Researcher: Which surface of the target does the binder cover? The target is a DUF2470 domain-containing protein from Ectothiorhodospiraceae, possibly just one domain of it, and the binder is an 82-residue minibinder.

Target sequence: MLEEETVKGIIEHMNADHADAVLLYVRAFAGHEAATSAQIVSFDEKGMDIAFVEKGSEGACRIDFEKPLSHAGDARRVLVKMVGDARKKLGEPAPSKGHG

Starting design: SRAARQRRKRRRRIRYLALVLRARLRRRGSPAGVREVERVRRSGLGDREIARLLLRIMKRHGFSEEERRSFRRHLEDALNAR

Predicted complex (target, then binder):
């Protein structure tokens, strides 16, 4: 459904420049609050597979989007919104934009 | 070096794909498949051999052609990241 090259670029961008956001998704939505690192491995219109490290152990989890994506270009907006949702669920204040 | 950094990145990505397959096998109720992936993860084999074994596990455990093609693409992307 989604364009493969666009999906690949989004994964690379998120893992390289927004690793903190990916970690927040795992902590907030998959319940691994002690996770210390995470990377998106794949995603499709329904959600994403994320690998993570928690207390020295590696695992993987699935996090679904609230609504399926209609277009790969919508992923960035949805992923940004999910950062805010994750911080709210964890009780964290909005971060500075030091990664920019 | 650049070559060493790329090799470590490739190894990490292959390791993560193995964890994703393990999670998918677990969700399917395939404990034998989970054990097969665990054996591969602990094997000490090279990245290319691990990738081949993961695809063989998928075929043995009834993943569709579409699922296997998609997973192969991710493995190839990891192996060819330079």
């Amino acid at each position: 459904m989604l364009e493969e090259e666009t999906v690949k670029g989004i994964i690379e961008h998120m893992n390289a420049d927004h690793a903190d956001a990916v970690l927040l998704y795992v902590r907030a939505f998959a319940g691994h609050e002690a996770a210390t690192s995470a990377q998106i491995v794949s995603f499709d219109e329904k959600g994403m597979d994320i690998a993570f490290v928690e207390k020295g152990s590696e695992g993987a989890c699935r996090i679904d989007f609230e609504k399926p994506l209609s277009h790969a270009g919508d992923a960035r907006r949805v992923l940004v919104k999910m950062v805010g949702d994750a911080r709210k669920k964890l009780g964290e204040p909005a971060p500075s934009k030091g990664h920019g | 070096s650049r070559a060493a950094r790329q090799r470590r990145k490739r190894r990490r990505r292959i390791r993560y794909l193995a964890l994703v397959l393990r999670a998918r096998l677990r969700r399917r109720g395939s404990p034998a498949g989970v054990r097969e992936v665990e054996r591969v993860r602990r094997s000490g084999l090279g990245d290319r051999e691990i990738a081949r074994l993961l695809l063989r596990i998928m075929k043995r455990h009834g993943f569709s052609e579409e699922e296997r093609r998609s997973f192969r693409r991710h493995l190839e992307d990891a192996l060819n990241a330079r």

Modeller: It covers a patch of strands and a neighbouring helix. Binder helix 1 lies across the target's Q39, V41, D49, A51, E58 and G59, while binder helix 4 reaches S42 on a strand and E4 on the helix. All structures and binding outcomes here are computed, and none has been measured.

Researcher: Each candidate is compared with the reference, the best design so far. What do the binder substitutions A23P and R24V do?

Modeller: They are predicted to weaken binding greatly, leaving no reliable pose. A23 only grazes the target's A60, but R24 forms a salt bridge with its D49. Valine cannot supply that charge, and proline tends to disrupt a helix, so either could be responsible.

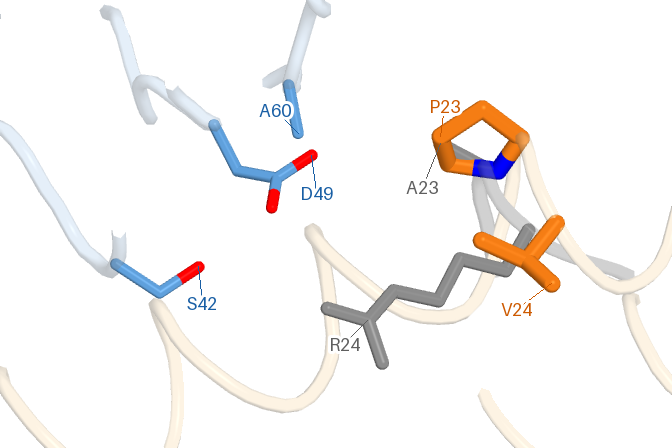
A23P and R24V laid onto the earlier pose near S42, D49 and A60, with old side chains gray, new ones orange and target residues blue. Here and below, any dashes link polar atoms that lie close in one sampled model; only those that persist from model to model count as bonds in the text.

Researcher: What about H74N?

Modeller: It is predicted to strengthen binding and becomes the reference. In helix 4, histidine rests against the target's S42, whereas the smaller asparagine hardly reaches it. The contacts do not explain the gain.

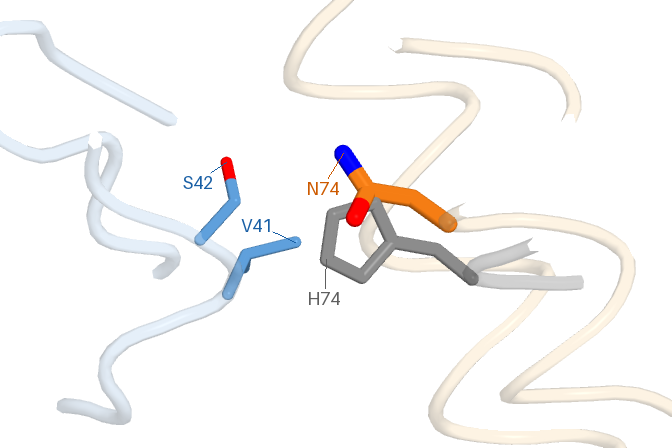
H74N beside the target's V41 and S42.

Researcher: And R15Y with D77E?

Modeller: Predicted binding is much weaker. Tyrosine gives up R15's packing and salt bridge with the target's E58, while E77 keeps both of those interactions that D77 makes with the target's K8. The pose shifts, and binder L19 and R27 lose touch with target G59 and R62, respectively. I suspect position 15 more, though the pair cannot be separated.

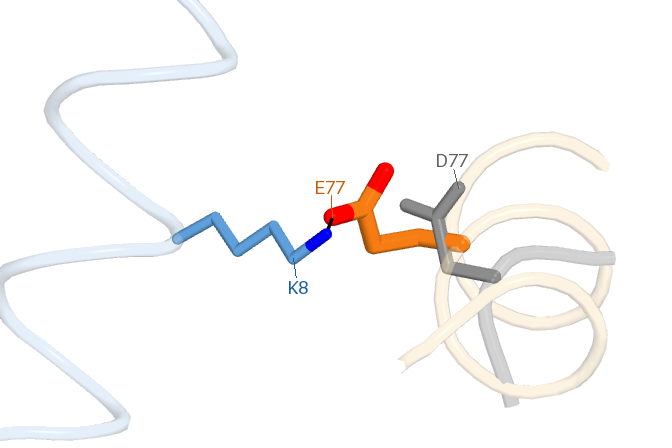
D77E beside the target's K8.

Researcher: How does V20N fare?

Modeller: It is predicted to weaken binding severely. V20, in helix 1, sits against the target's V41 and D49, and with asparagine no dependable pose emerges. A polar amide is probably a poor partner for the nonpolar V41.

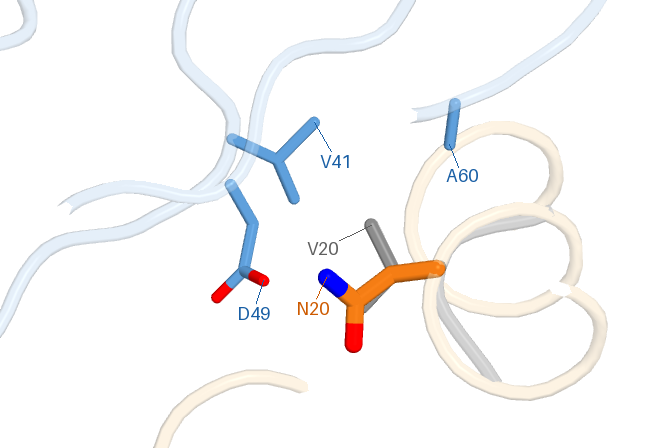
V20N laid onto the earlier pose near the target's V41, D49 and A60.

Researcher: What happens with A23M and I50T?

Modeller: Together they are predicted to strengthen binding greatly, and both enter the reference. Alanine touches only the target's A60, while the long, flexible methionine also reaches D49, C61 and R62. Binder position 50, in helix 3, makes no lasting target contact with either side chain. The wider packing is a plausible cause, but neither substitution appears alone.

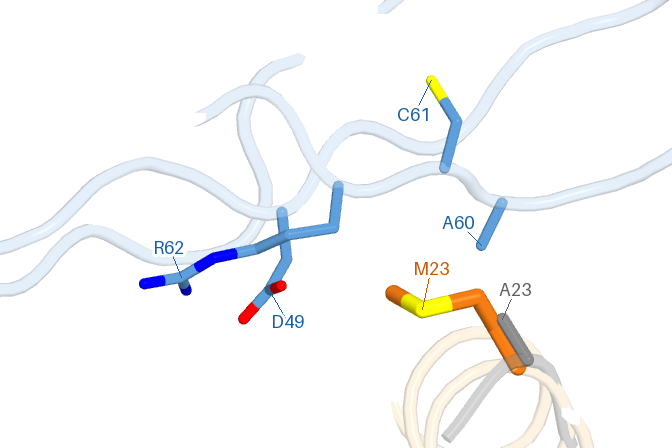
A23M among the target's D49, A60, C61 and R62.

Researcher: What does R15I do?

Modeller: Binding is predicted to weaken. Isoleucine merely brushes the target's E58, where arginine packs and pairs charges. The binder's R41, in helix 2, picks up a salt bridge with E58, but apparently does not compensate.

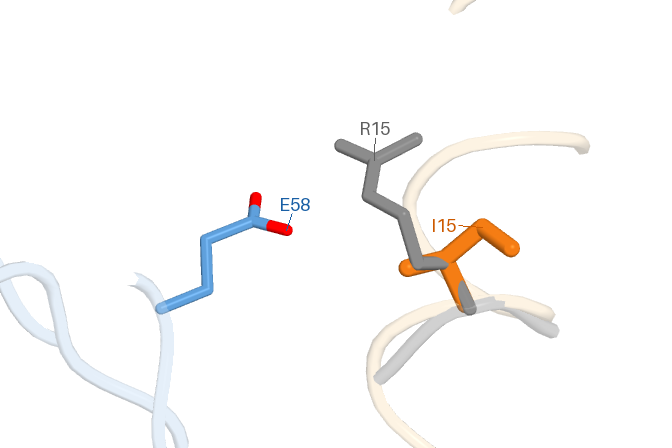
R15I beside the target's E58.

Researcher: And Y16M with L19I?

Modeller: The prediction is a large loss of binding. In helix 1, methionine keeps tyrosine's contacts with the target's Q39 and A51, and isoleucine extends leucine's contact with E58 to G59 and A60. The contacts leave this loss unexplained, and touching more residues need not mean fitting better.

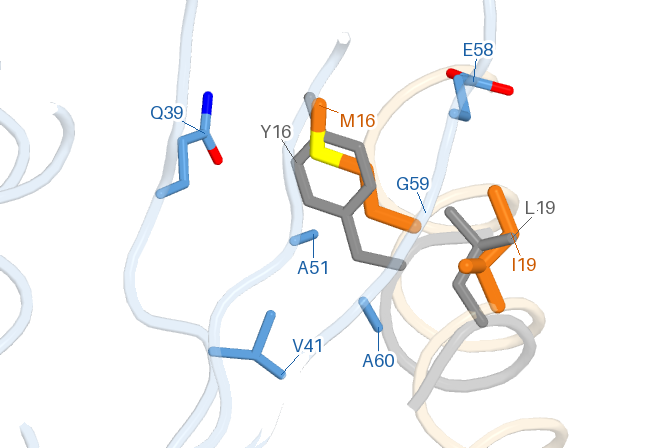
Y16M and L19I with the target's Q39, V41, A51, E58, G59 and A60.

Researcher: How about V20F?

Modeller: It is predicted to weaken binding drastically, with no trustworthy pose. Phenylalanine is nonpolar like valine, but its ring may be too large for the space against the target's V41 and D49. Alongside V20N, this suggests that both size and polarity matter.

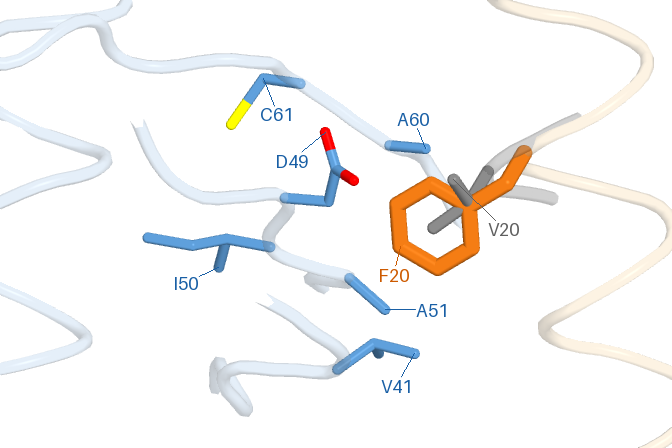
V20F near the target's V41, D49, I50, A51, A60 and C61.

Researcher: What comes of R41A and R73I?

Modeller: Weaker binding is predicted. The binder's R41 only skims the target's E58, and alanine drops that contact. The more visible loss is in helix 4, where R73 lies against the target's E4 in a salt bridge and isoleucine scarcely touches it. Binder D77 gains a salt bridge with target K8, seemingly too little to offset the pair.

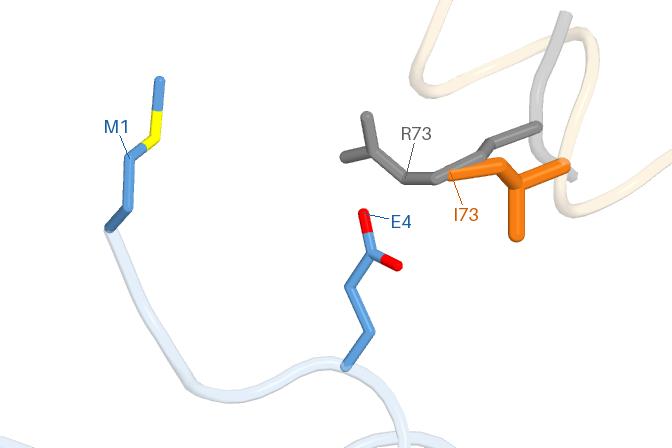
R73I near the target's M1 and E4.

Researcher: And R24D with R73E?

Modeller: They are predicted to weaken binding sharply, and the binder finds no convincing pose. The arginines form salt bridges with the target's D49 and E4, respectively. Reversing both charges would set acid against acid at each site, so repulsion is a likely cause, though the share of each is unknown.

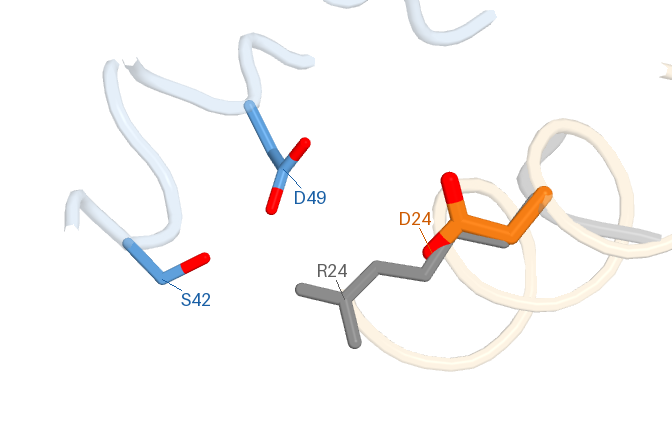
R24D laid onto the earlier pose near the target's S42 and D49.

Researcher: What about R12N with V20Y?

Modeller: Modelled binding falls steeply, again without a reliable pose. R12 in helix 1 has only a glancing contact with the target's Q39, whereas V20 nestles against V41 and D49. Since phenylalanine alone has a similar effect, tyrosine's bulk could be enough to account for this.

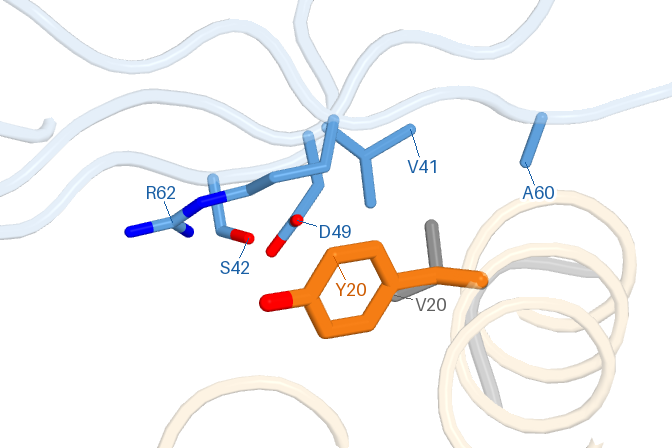
V20Y laid onto the earlier pose near the target's V41, S42, D49, A60 and R62.

Researcher: How do M23D and N74Y fare?

Modeller: This candidate is predicted to strengthen binding and becomes the reference. Where asparagine hardly meets the target's S42, tyrosine packs against it and hydrogen-bonds to the backbone of F43. Aspartate keeps only A60 from methionine's packing partners and sits near the like-charged target D49, which looks unfavorable. Tyrosine is the more obvious source of the gain, but that remains an inference.

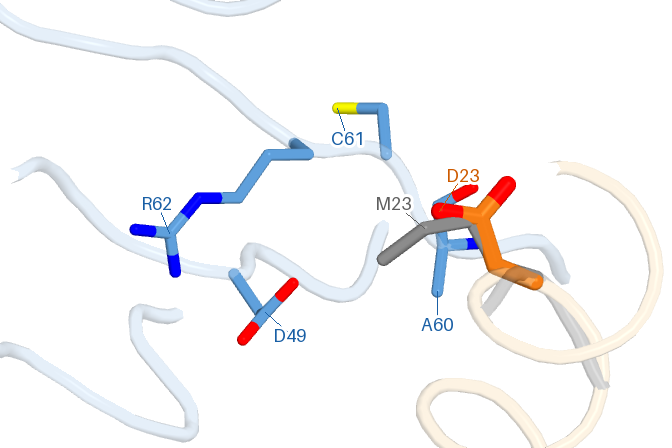
M23D among the target's D49, A60, C61 and R62.

Researcher: What does Y16R do?

Modeller: Predicted binding is essentially unchanged, so the reference keeps tyrosine. Arginine retains packing with the target's Q39 and A51, loses V41 and adds a hydrogen bond to Q39. The polar gain may balance the lost nonpolar contact.

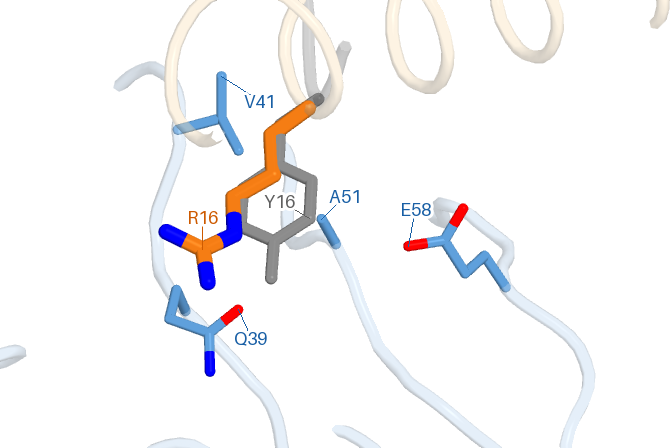
Y16R with the target's Q39, V41, A51 and E58.

Researcher: And D77G?

Modeller: It makes little difference to predicted binding, and D77 stays. Aspartate leans on the target's K8, while glycine makes no lasting contact, so that interaction seems to contribute little here.

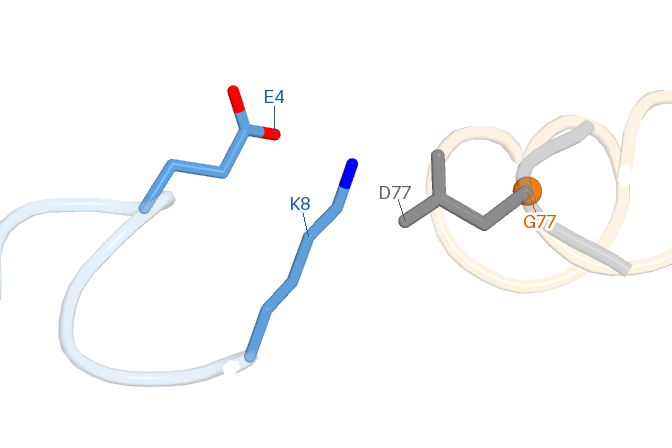
D77G near the target's E4 and K8.

Researcher: What happens with L19Q and D23E?

Modeller: The pair is predicted to weaken binding substantially. Glutamine still meets the target's E58 and G59, and glutamate still meets A60, now without the close approach to D49. The contacts offer no clear reason, although a polar amide may cover this surface less well than leucine.

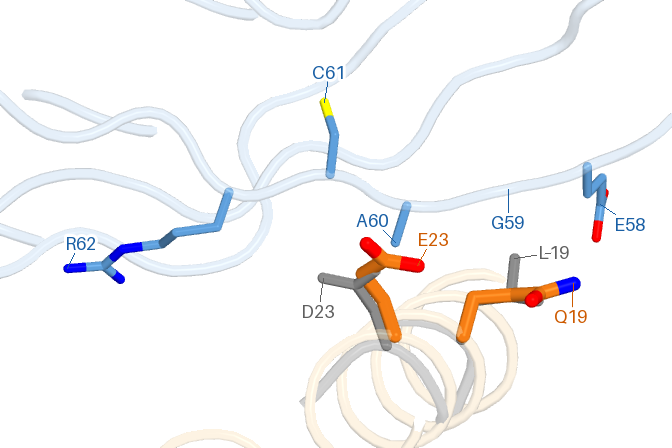
L19Q and D23E along the target's E58, G59, A60, C61 and R62.

Researcher: How about R15L with R27H?

Modeller: They are predicted to weaken binding. Leucine loses R15's salt bridge and packing with the target's E58, and histidine loses R27's packing with its R62. Binder D23 is no longer close to target D49, yet the candidate still falls behind. This fits the other replacements of R15, none of which can pair with an acid.

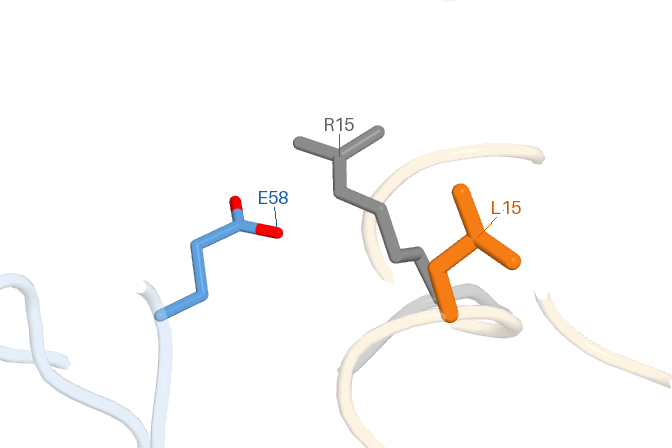
R15L beside the target's E58.

Researcher: And R27W with R73N?

Modeller: Binding is expected to weaken. Tryptophan does not keep R27's contact with the target's R62, and asparagine trades R73's packing and salt bridge with target E4 for a hydrogen bond. Binder D77 gains a salt bridge with target K8, and binder D23 no longer sits near target D49, but these apparently do not make up for the two arginines.

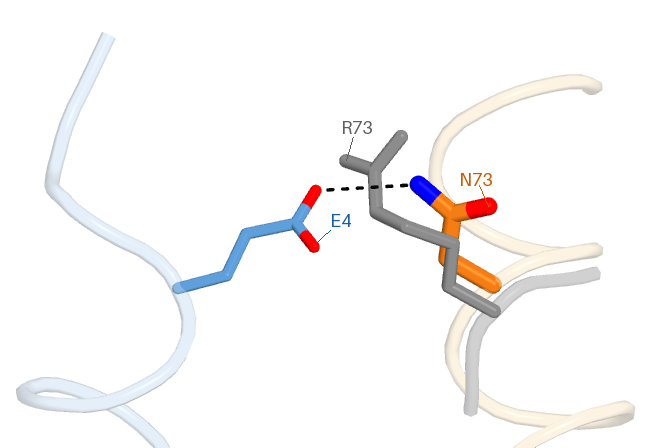
R73N beside the target's E4.

Researcher: What do Y16W and Y74I do?

Modeller: A large drop in binding is predicted. Tryptophan keeps the packing with the target's Q39, V41 and A51 and adds a hydrogen bond to E58. Isoleucine only grazes the target's V41 and S42 and cannot make tyrosine's hydrogen bond to F43. That points toward position 74, without clearing the bulkier tryptophan.

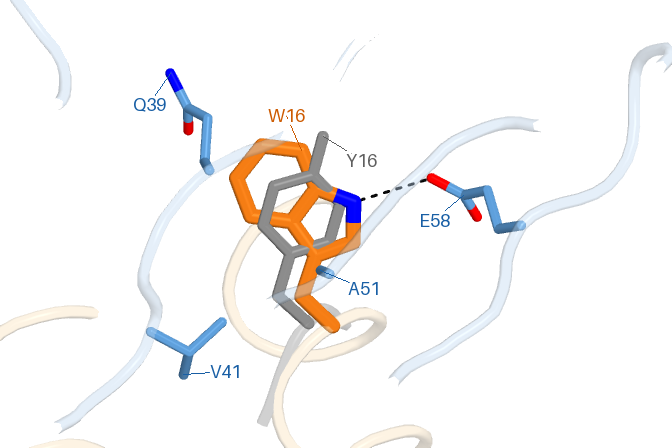
Y16W with the target's Q39, V41, A51 and E58.

Researcher: What about D23R?

Modeller: It is predicted to weaken binding markedly. Arginine removes the like-charge pairing with the target's D49 and reaches beyond A60 to C61 and R62. However, binder R24 loses a hydrogen bond to target S42, and binder R27 loses its packing with target R62. Another positive charge among these arginines may displace its neighbours.

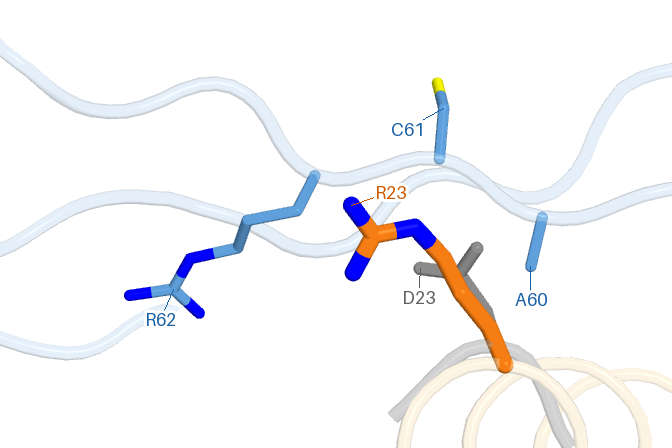
D23R beside the target's A60, C61 and R62.

Researcher: Which design is best overall?

Modeller: The candidate that introduces M23D and N74Y. Relative to the start it carries A23D, I50T and H74Y, and it is predicted to bind much more strongly, with a confidently modelled interface.

Final design: SRAARQRRKRRRRIRYLALVLRDRLRRRGSPAGVREVERVRRSGLGDRETARLLLRIMKRHGFSEEERRSFRRYLEDALNAR

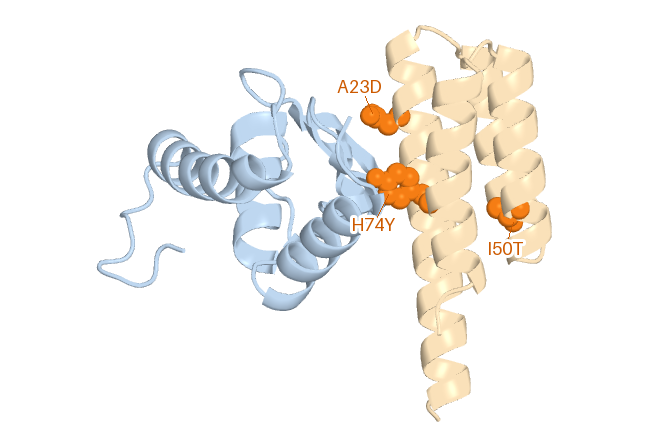
The whole final complex, with the target pale blue, the binder pale orange and side chains that differ from the start as orange spheres.

Researcher: So what does this target want from a binder?

Modeller: The predictions favor a helix with compact, nonpolar V20 against the target's V41, flanked by arginines that pair with target acids: R15 with E58 and R24 with D49. Binder L17 also covers target V41, though it is never varied. Position 16 accepts tyrosine or arginine over the target's Q39 and A51. L19 and R27 seem worth keeping, on the evidence of paired substitutions only.

On helix 4, the predictions favor R73 against the target's E4 and Y74 reaching its S42 and F43 backbone, again judged from pairs, while D77 appears dispensable. Binder position 23 follows no simple rule: methionine and aspartate both occur in improved candidates, but proline, glutamate and arginine occur in much poorer ones.

The predictions argue against an amide or aromatic ring at position 20, arginine at 23, and removing or reversing the charges that face the target's E4, D49 and E58.